The surface this antibody covers is mostly a run of beta strands, with a helix and several loops at its edges. Valines and leucines offer nonpolar patches, glutamates and arginines supply charge, and exposed backbone is available for hydrogen bonds. The target is a Cupin 2 conserved barrel domain protein from Pseudomonadota, and the binder is an Fv, the paired variable domains of a heavy and a light chain.

Target sequence: MHRDEFLAALSSEGFNEVVTVTREPNVALDLHAHPFEAKALILEGNLTIRTGRTDDDARTYSAGDVFHLAANIEHSEQYGPEGVSYLVGRK

Starting design: VH: QVQLVQSGAEVKKPGASVKVSCKASGYNFLEFAIHWVRQAPGQGLEWMGEIWPRTGHTNYNEKFNTRVTMTRDTSTSTVYMELSSLRSEDTAVYYCVLIIDDPEEGPSAYWGQGTTVTVSS VL: DIQLTQSPSFLSASVGDRVTITCSASTSVHFVEWYQQKPGKAPKLLIYTTSILQSGVPSRFSGSGSGTEFTLTISSLQPEDFATYYCHQDSLKTSTFGQGTKLEIK

Co-folded model of the target and the binder:
Amino acid sequence: MHRDEFLAALSSEGFNEVVTVTREPNVALDLHAHPFEAKALILEGNLTIRTGRTDDDARTYSAGDVFHLAANIEHSEQYGPEGVSYLVGRK
Amino acid sequence: QVQLVQSGAEVKKPGASVKVSCKASGYNFLEFAIHWVRQAPGQGLEWMGEIWPRTGHTNYNEKFNTRVTMTRDTSTSTVYMELSSLRSEDTAVYYCVLIIDDPEEGPSAYWGQGTTVTVSS
Amino acid sequence: DIQLTQSPSFLSASVGDRVTITCSASTSVHFVEWYQQKPGKAPKLLIYTTSILQSGVPSRFSGSGSGTEFTLTISSLQPEDFATYYCHQDSLKTSTFGQGTKLEIK
Repeated sequence: MHRDEFLAALSSEGFNEVVTVTREPNVALDLHAHPFEAKALILEGNLTIRTGRTDDDARTYSAGDVFHLAANIEHSEQYGPEGVSYLVGRK
Repeated sequence: QVQLVQSGAEVKKPGASVKVSCKASGYNFLEFAIHWVRQAPGQGLEWMGEIWPRTGHTNYNEKFNTRVTMTRDTSTSTVYMELSSLRSEDTAVYYCVLIIDDPEEGPSAYWGQGTTVTVSS
Repeated sequence: DIQLTQSPSFLSASVGDRVTITCSASTSVHFVEWYQQKPGKAPKLLIYTTSILQSGVPSRFSGSGSGTEFTLTISSLQPEDFATYYCHQDSLKTSTFGQGTKLEIK
């Protein structure tokens, strides 16, 4: 997804102003949840997100991909070999 | 409160090496990269590289890649930048820089006080 | 390999003026930051993600742009705004500053 298209979509859906996040190569963040809905566009690198209890919920997102997490969904994160940067809004 | 405190000024001869330290406090030292940026007298800002303290992973500006080494000591929350084979053109103020970001609040930038390195014969 | 070229390199202006500083990238970048630096001090972050003001930055500052062309605008100069301004881009492996724009009182 193009950045401008993503920003327009977030604005129309009522997300807060976006912020950029950068994360360390080859590191994992253990299972957690947030009390907010999150929608993000990957700018560089890649990120693997696993939701729920099954391996079928694992997905890898690369530059141009969008991920969407509902509020209170438990997930874990694995950052790729170059790290990851993404543009994220909350709701 | 976040602080970056750098080692004191250095005077060096051409061909020597210099090692500048940056002690970090007030946040989780392992979580964010620390960058090094220099500024020669009357000149602009020049990024030298970064280090991720948890793993020691580094990325260097290609201009300095053969002469710069960045390291850290996690027990003292300190990073180091070593520049070898010094030339007069390396005379500058050297800053360590921390960007703290998170999905909720966006970035905050913190700069050390700077370390003046003078290279003269 | 990304180069950032700022224009102008020097700008003379009066209090109350509207000024615009441009930043041109050698290849397309996602966004830029803008820093303000006063003599003898470390730079301060003004704007991140091209257009978002850092907390505590006055609303007279604004940023815009995309691709290879970005701008910093000060809508009504104040005495404390006379400084050097840098655009900056960041990627996972490298970072680049523009050469700077010195803004002086006329």

Every structure and binding effect described here is a computed prediction, and none is measured. Binder residues carry H: for the heavy chain or L: for the light chain and are numbered sequentially along each, while target residues have no prefix.

At the start, CDR-H2 sits around E24, and CDR-H3 lies along V21 to R23 and reaches F36 and R90. The light chain covers R3, E17, L43, E44 and E82 to V84.

## Step 1: H:D101L and H:P103G

With H:D101L and H:P103G in CDR-H3, the design is predicted to bind more weakly. The aspartate rests against V21, hydrogen-bonds to the T22 backbone and forms a salt bridge with R23, whereas leucine only touches T20. Glycine gives up the proline's contact with V21.

Neighbouring H:D102 takes over the salt bridge, so the lost hydrogen bond or a floppier loop may be the greater cost. The starting design stays.

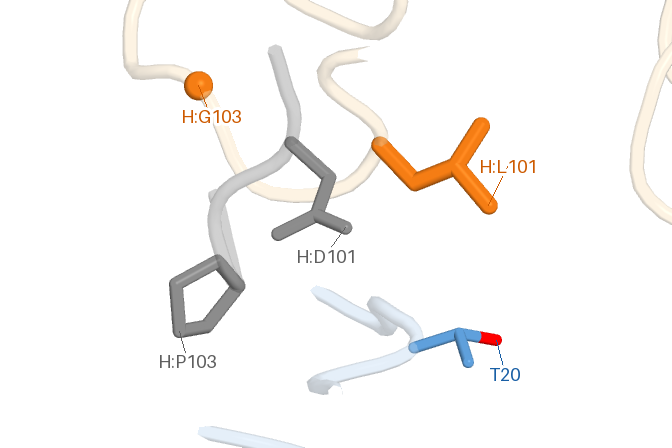
H:D101L and H:P103G near T20, with the old binder laid onto the new pose, old side chains in gray, new ones in orange and target residues in blue. These views use one predicted model apiece and draw its polar contacts as dashes; the text counts only contacts that most of the models share.

## Step 2: H:T55S and L:L92G

Pairing H:T55S in CDR-H2 with L:L92G in CDR-L3 gives a design that is far inferior by the score. Beforehand, H:T55 hydrogen-bonds to E24, while L:L92 nestles against E44, E82, G83 and V84 and bonds to E44 through its backbone.

The variant cannot be placed reliably on the target, so its contacts are unknown. Serine keeps a hydroxyl but glycine removes a whole side chain, making the lost leucine the likelier cause.

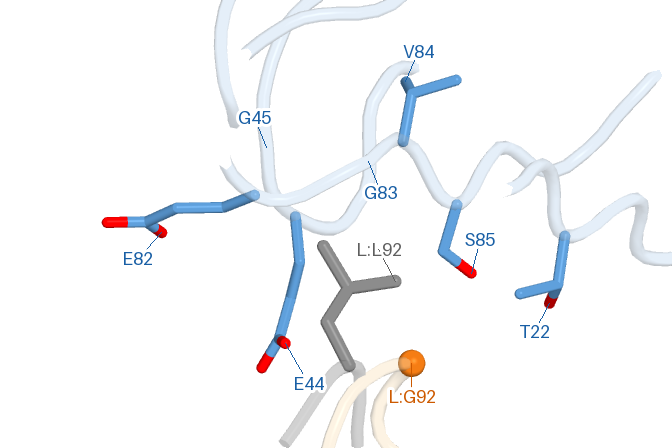
L:L92G among target residues including E44, E82, G83 and V84.

## Step 3: H:L30P and L:L92S

The swaps H:L30P and L:L92S are expected to make a much weaker binder. Again, no trustworthy pose emerges. H:L30, in CDR-H1, only grazes E24, although proline could distort its loop. Both large drops involve shrinking L:L92, which suggests that its nonpolar bulk matters, but neither step isolates it.

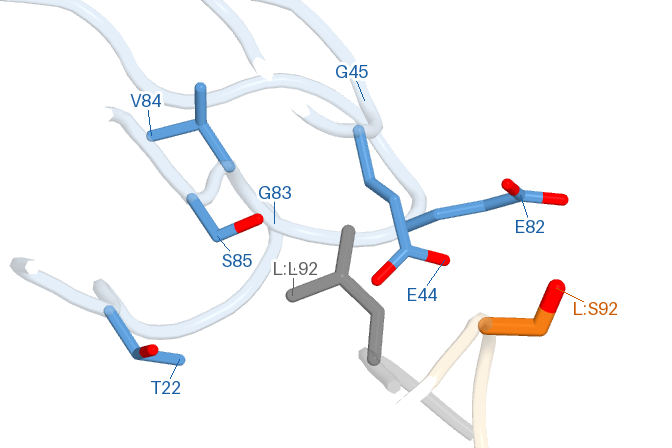
L:L92S near E44, E82, G83 and V84, with the variant laid onto the earlier design's pose.

## Step 4: L:Y48F and L:D90E

Predicted binding is about the same after L:Y48F in the framework and L:D90E in CDR-L3. Either ring at L:48 just brushes V19, and either acid at L:90 scarcely reaches E44. These conservative swaps seem to have little interaction to alter, and neither is kept.

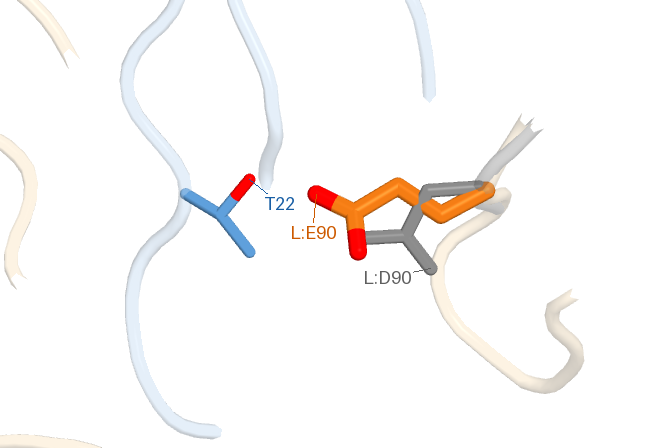
L:D90E, shown with the target's T22.

## Step 5: H:G106F and L:F31W

Adding bulk with H:G106F in CDR-H3 and L:F31W in CDR-L1 leaves the design roughly level by the score. Tryptophan keeps the old ring's contact with L43 and adds T20, while the new phenylalanine hardly meets the target.

Elsewhere, gains such as a hydrogen bond from H:E104 to H34 come with losses around E24, P25 and E82. The changes may cancel out, and the starting design remains the best design so far.

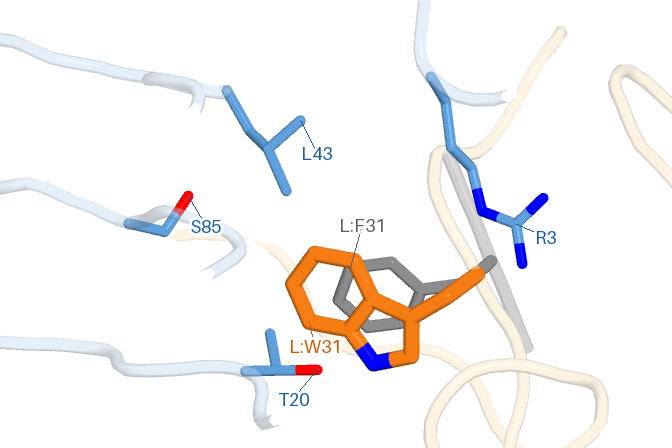
L:F31W with R3, T20, L43 and S85.

## Step 6: H:G106P

On its own, H:G106P yields a design predicted to bind more tightly. Proline, like the glycine before it, makes only glancing contact with V19. However, the adjacent H:P107 now settles against V19 and the L:G65 backbone bonds to R3, while some contacts with E24, P25 and E82 drop away.

Proline restricts the backbone, so it plausibly helps by holding CDR-H3 in a suitable shape. This swap is carried forward.

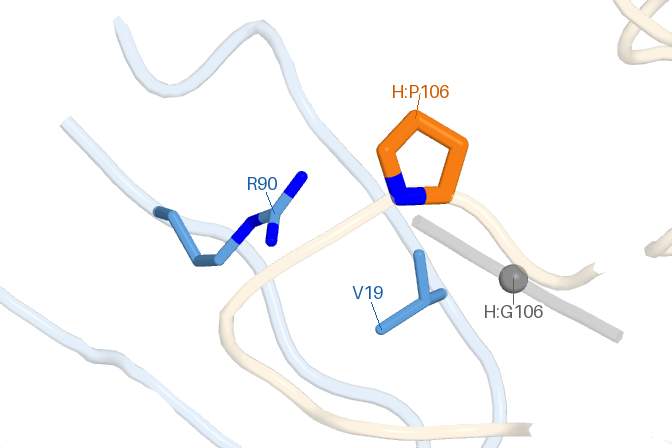
H:G106P with V19 and R90.

## Step 7: H:R54F and L:Y48L

Combining H:R54F in CDR-H2 with L:Y48L is inferior by the score to the best design so far. Arginine lies against V27 and makes a salt bridge with E24, and phenylalanine preserves only the V27 contact. At L:48, leucine loses what is just a faint touch on V18. The missing charge pair is therefore the more probable explanation.

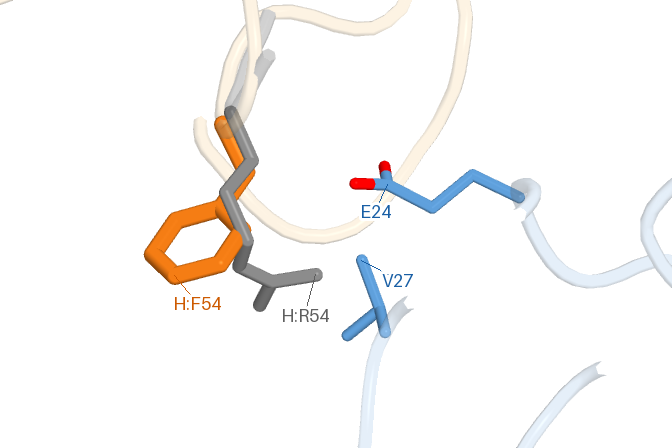
H:R54F beside E24 and V27.

## Step 8: H:D101N and L:Y48R

The variant with H:D101N and L:Y48R is expected to bind about as well as the best design so far, and is set aside. Asparagine loses the salt bridge and backbone hydrogen bond to R23, but keeps V21 and the bond to the T22 backbone, and adds T20. The new arginine hydrogen-bonds to the V18 backbone.

Compared with leucine in step 1, this hints that a small polar group at H:101 matters more than its charge, though the arginine could be masking a loss.

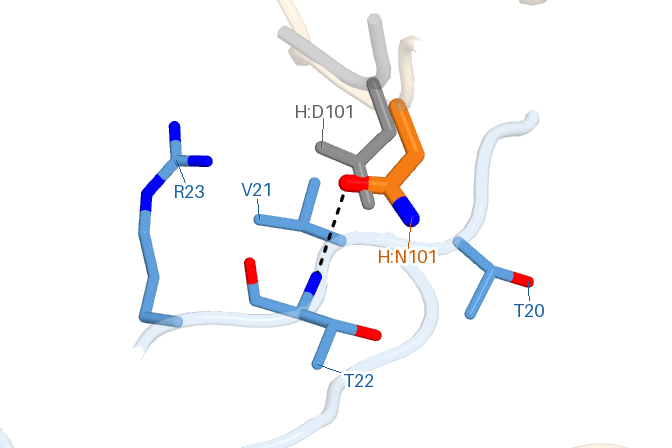
H:D101N along T20, V21, T22 and R23.

## Step 9: H:L30R and L:L92K

Weaker binding is predicted when H:L30R and L:L92K replace two leucines with positive residues. H:30 stays at the fringe of E24. Lysine at L:92 retains the backbone bond to E44 but loses the close fit against E44, G83 and V84, and the bond from L:G65 to R3 also goes.

Despite the nearby glutamates, lysine forms no salt bridge. This spot appears to reward nonpolar packing more than an opposite charge.

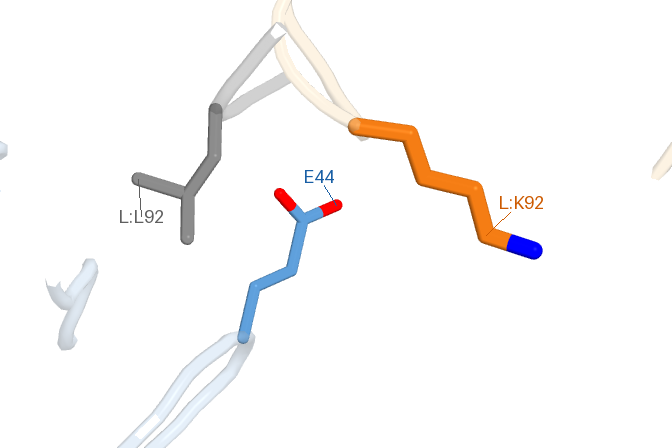
L:L92K beside E44, with the old binder laid onto the new pose.

## Step 10: H:R54D

Reversing a charge with H:R54D is expected to produce a weaker binder. The salt bridge with E24 and the contact with V27 disappear, as does the L:G65 bond to R3. Aspartate also puts a negative charge close to E24, where it is likely to be repelled. Together with step 7, this single swap supports a long, positive side chain here.

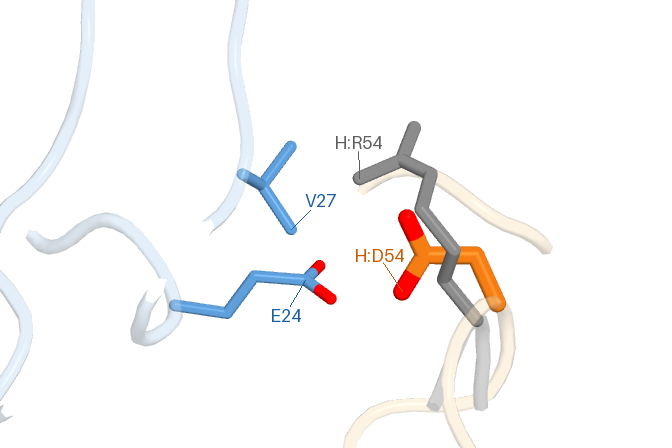
H:R54D beside E24 and V27.

## Step 11: H:T55F

Next door, H:T55F leaves the design inferior by the score. Threonine hydrogen-bonds to E24, while phenylalanine has no hydroxyl and leans on V27 instead. As at H:54, a ring against V27 seems a poor substitute for a polar interaction with E24.

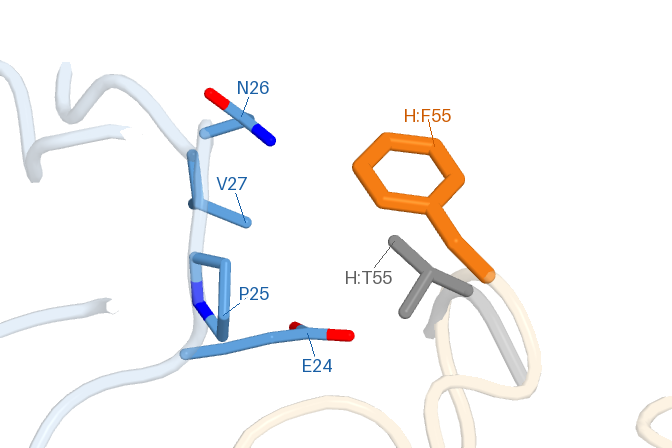
H:T55F with E24, P25, N26 and V27.

## Step 12: H:D102T and L:S91R

Together, H:D102T in CDR-H3 and L:S91R in CDR-L3 are expected to give a stronger binder, and both are kept. H:102 only skims V19, V21 and R23 before and after. Arginine, though, presses against E44, which serine hardly reaches. L:H30 also closes on E44, H:P103 on F36 and L:L92 on E82.

Both swaps make the binder less negative, which may suit a surface with several glutamates, although no new salt bridge appears. Their contributions cannot be separated.

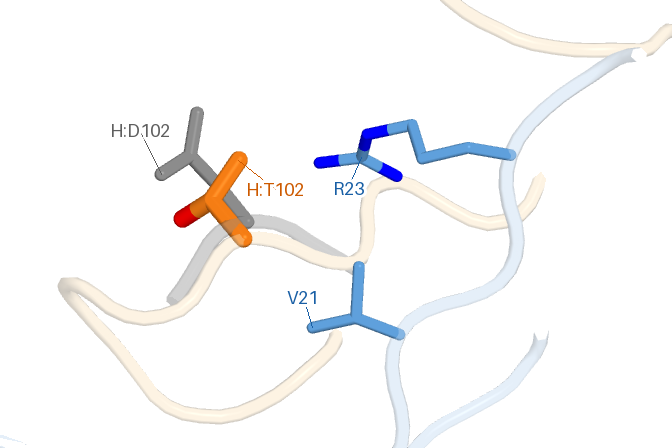
H:D102T near V21 and R23.

## Step 13: H:E104D

Shortening a CDR-H3 side chain with H:E104D makes little difference to predicted binding, so glutamate stays. Aspartate loses the hydrogen bond to the target's H34 but still rests on F36 and bonds to R90 through its backbone. Meanwhile, L:F31 trades T20 for R3 and L87. The H34 bond looks dispensable, unless that shift compensates for it.

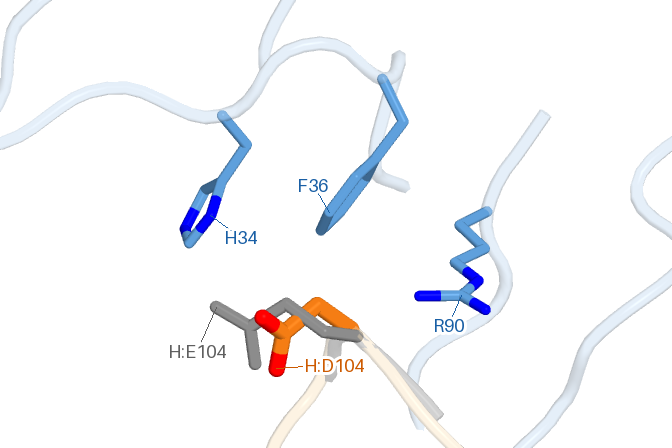
H:E104D with the target's H34, F36 and R90.

## Step 14: L:F31V and L:T50D

A design carrying L:F31V in CDR-L1 and L:T50D in CDR-L2 is superior by the score and becomes the best design so far. Valine sits against L87 in place of the ring's contacts with T20 and L43. Aspartate forms a salt bridge with R3, which threonine only brushes.

Nearby, L:T49 now meets V18 and hydrogen-bonds to its backbone. The new charge pair may drive the gain, or the smaller side chain may let the light chain settle closer, or both.

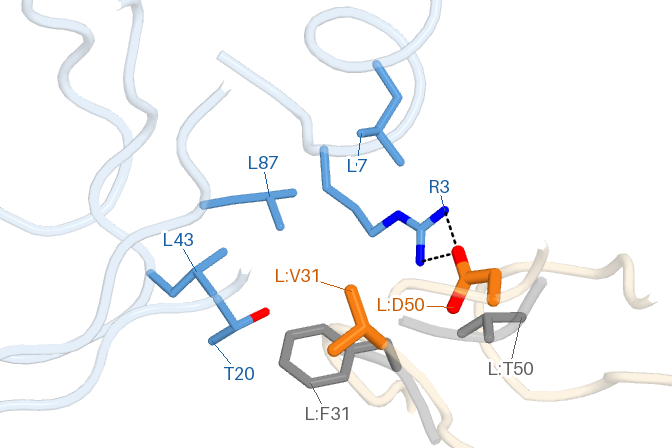
L:F31V and L:T50D with the target's R3, L7, T20, L43 and L87.

## Step 15: H:E104L and L:V31Y

After H:E104L and L:V31Y, the antibody is predicted to bind more weakly. Leucine holds on to F36 and R90 but loses H34. Tyrosine leaves L87 for T20 and L43, and the hydrogen bonds from L:Y48 to E17 and L:T49 to V18 vanish, along with the contact between H:P103 and F36.

Since step 13 tolerates losing the H34 bond, suspicion falls on renewed bulk at L:31 or the missing charge at H:104. Neither swap is kept.

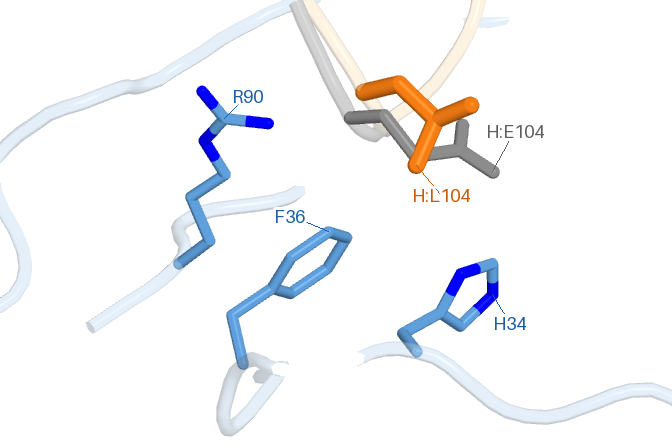
H:E104L with the target's H34, F36 and R90.

## What this target wants

The best design overall comes from step 14 and carries H:D102T, H:G106P, L:F31V, L:T50D and L:S91R. It is predicted to bind far more tightly than the starting design, and its interface is modelled with confidence.

Final design: VH: QVQLVQSGAEVKKPGASVKVSCKASGYNFLEFAIHWVRQAPGQGLEWMGEIWPRTGHTNYNEKFNTRVTMTRDTSTSTVYMELSSLRSEDTAVYYCVLIIDTPEEPPSAYWGQGTTVTVSS VL: DIQLTQSPSFLSASVGDRVTITCSASTSVHVVEWYQQKPGKAPKLLIYTDSILQSGVPSRFSGSGSGTEFTLTISSLQPEDFATYYCHQDRLKTSTFGQGTKLEIK

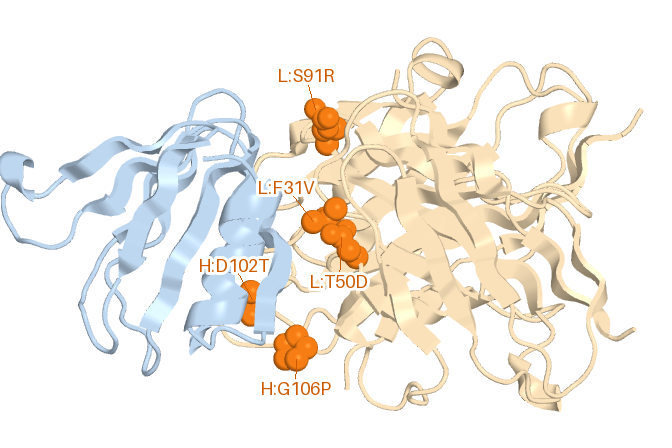
The whole final complex, with the target in pale blue, the binder in pale orange and side chains that differ from the start as orange spheres.

On the heavy chain, the predictions favor polar partners for E24: a positive arginine at H:54 and a hydrogen-bonding threonine at H:55, next to H:W52 lying across T22 to E24. In CDR-H3, they favor a small polar residue at H:101 that bonds to the T22 backbone, and accept either acid at H:104 beside F36 and R90. Prolines at H:103 and H:107 cover V21 and V19, and proline at H:106 is the only gain traced to a single swap.

On the light chain, they favor leucine at L:92 against E44, G83 and V84, arginine at L:91 beside E44, an acid at L:50 facing R3 and a compact nonpolar residue at L:31 on L87. All of these preferences are inferred from paired swaps.

The predictions argue against shrinking or charging L:L92, placing an acid at H:54, and trading the polar contacts with E24 or the T22 backbone for hydrophobic bulk.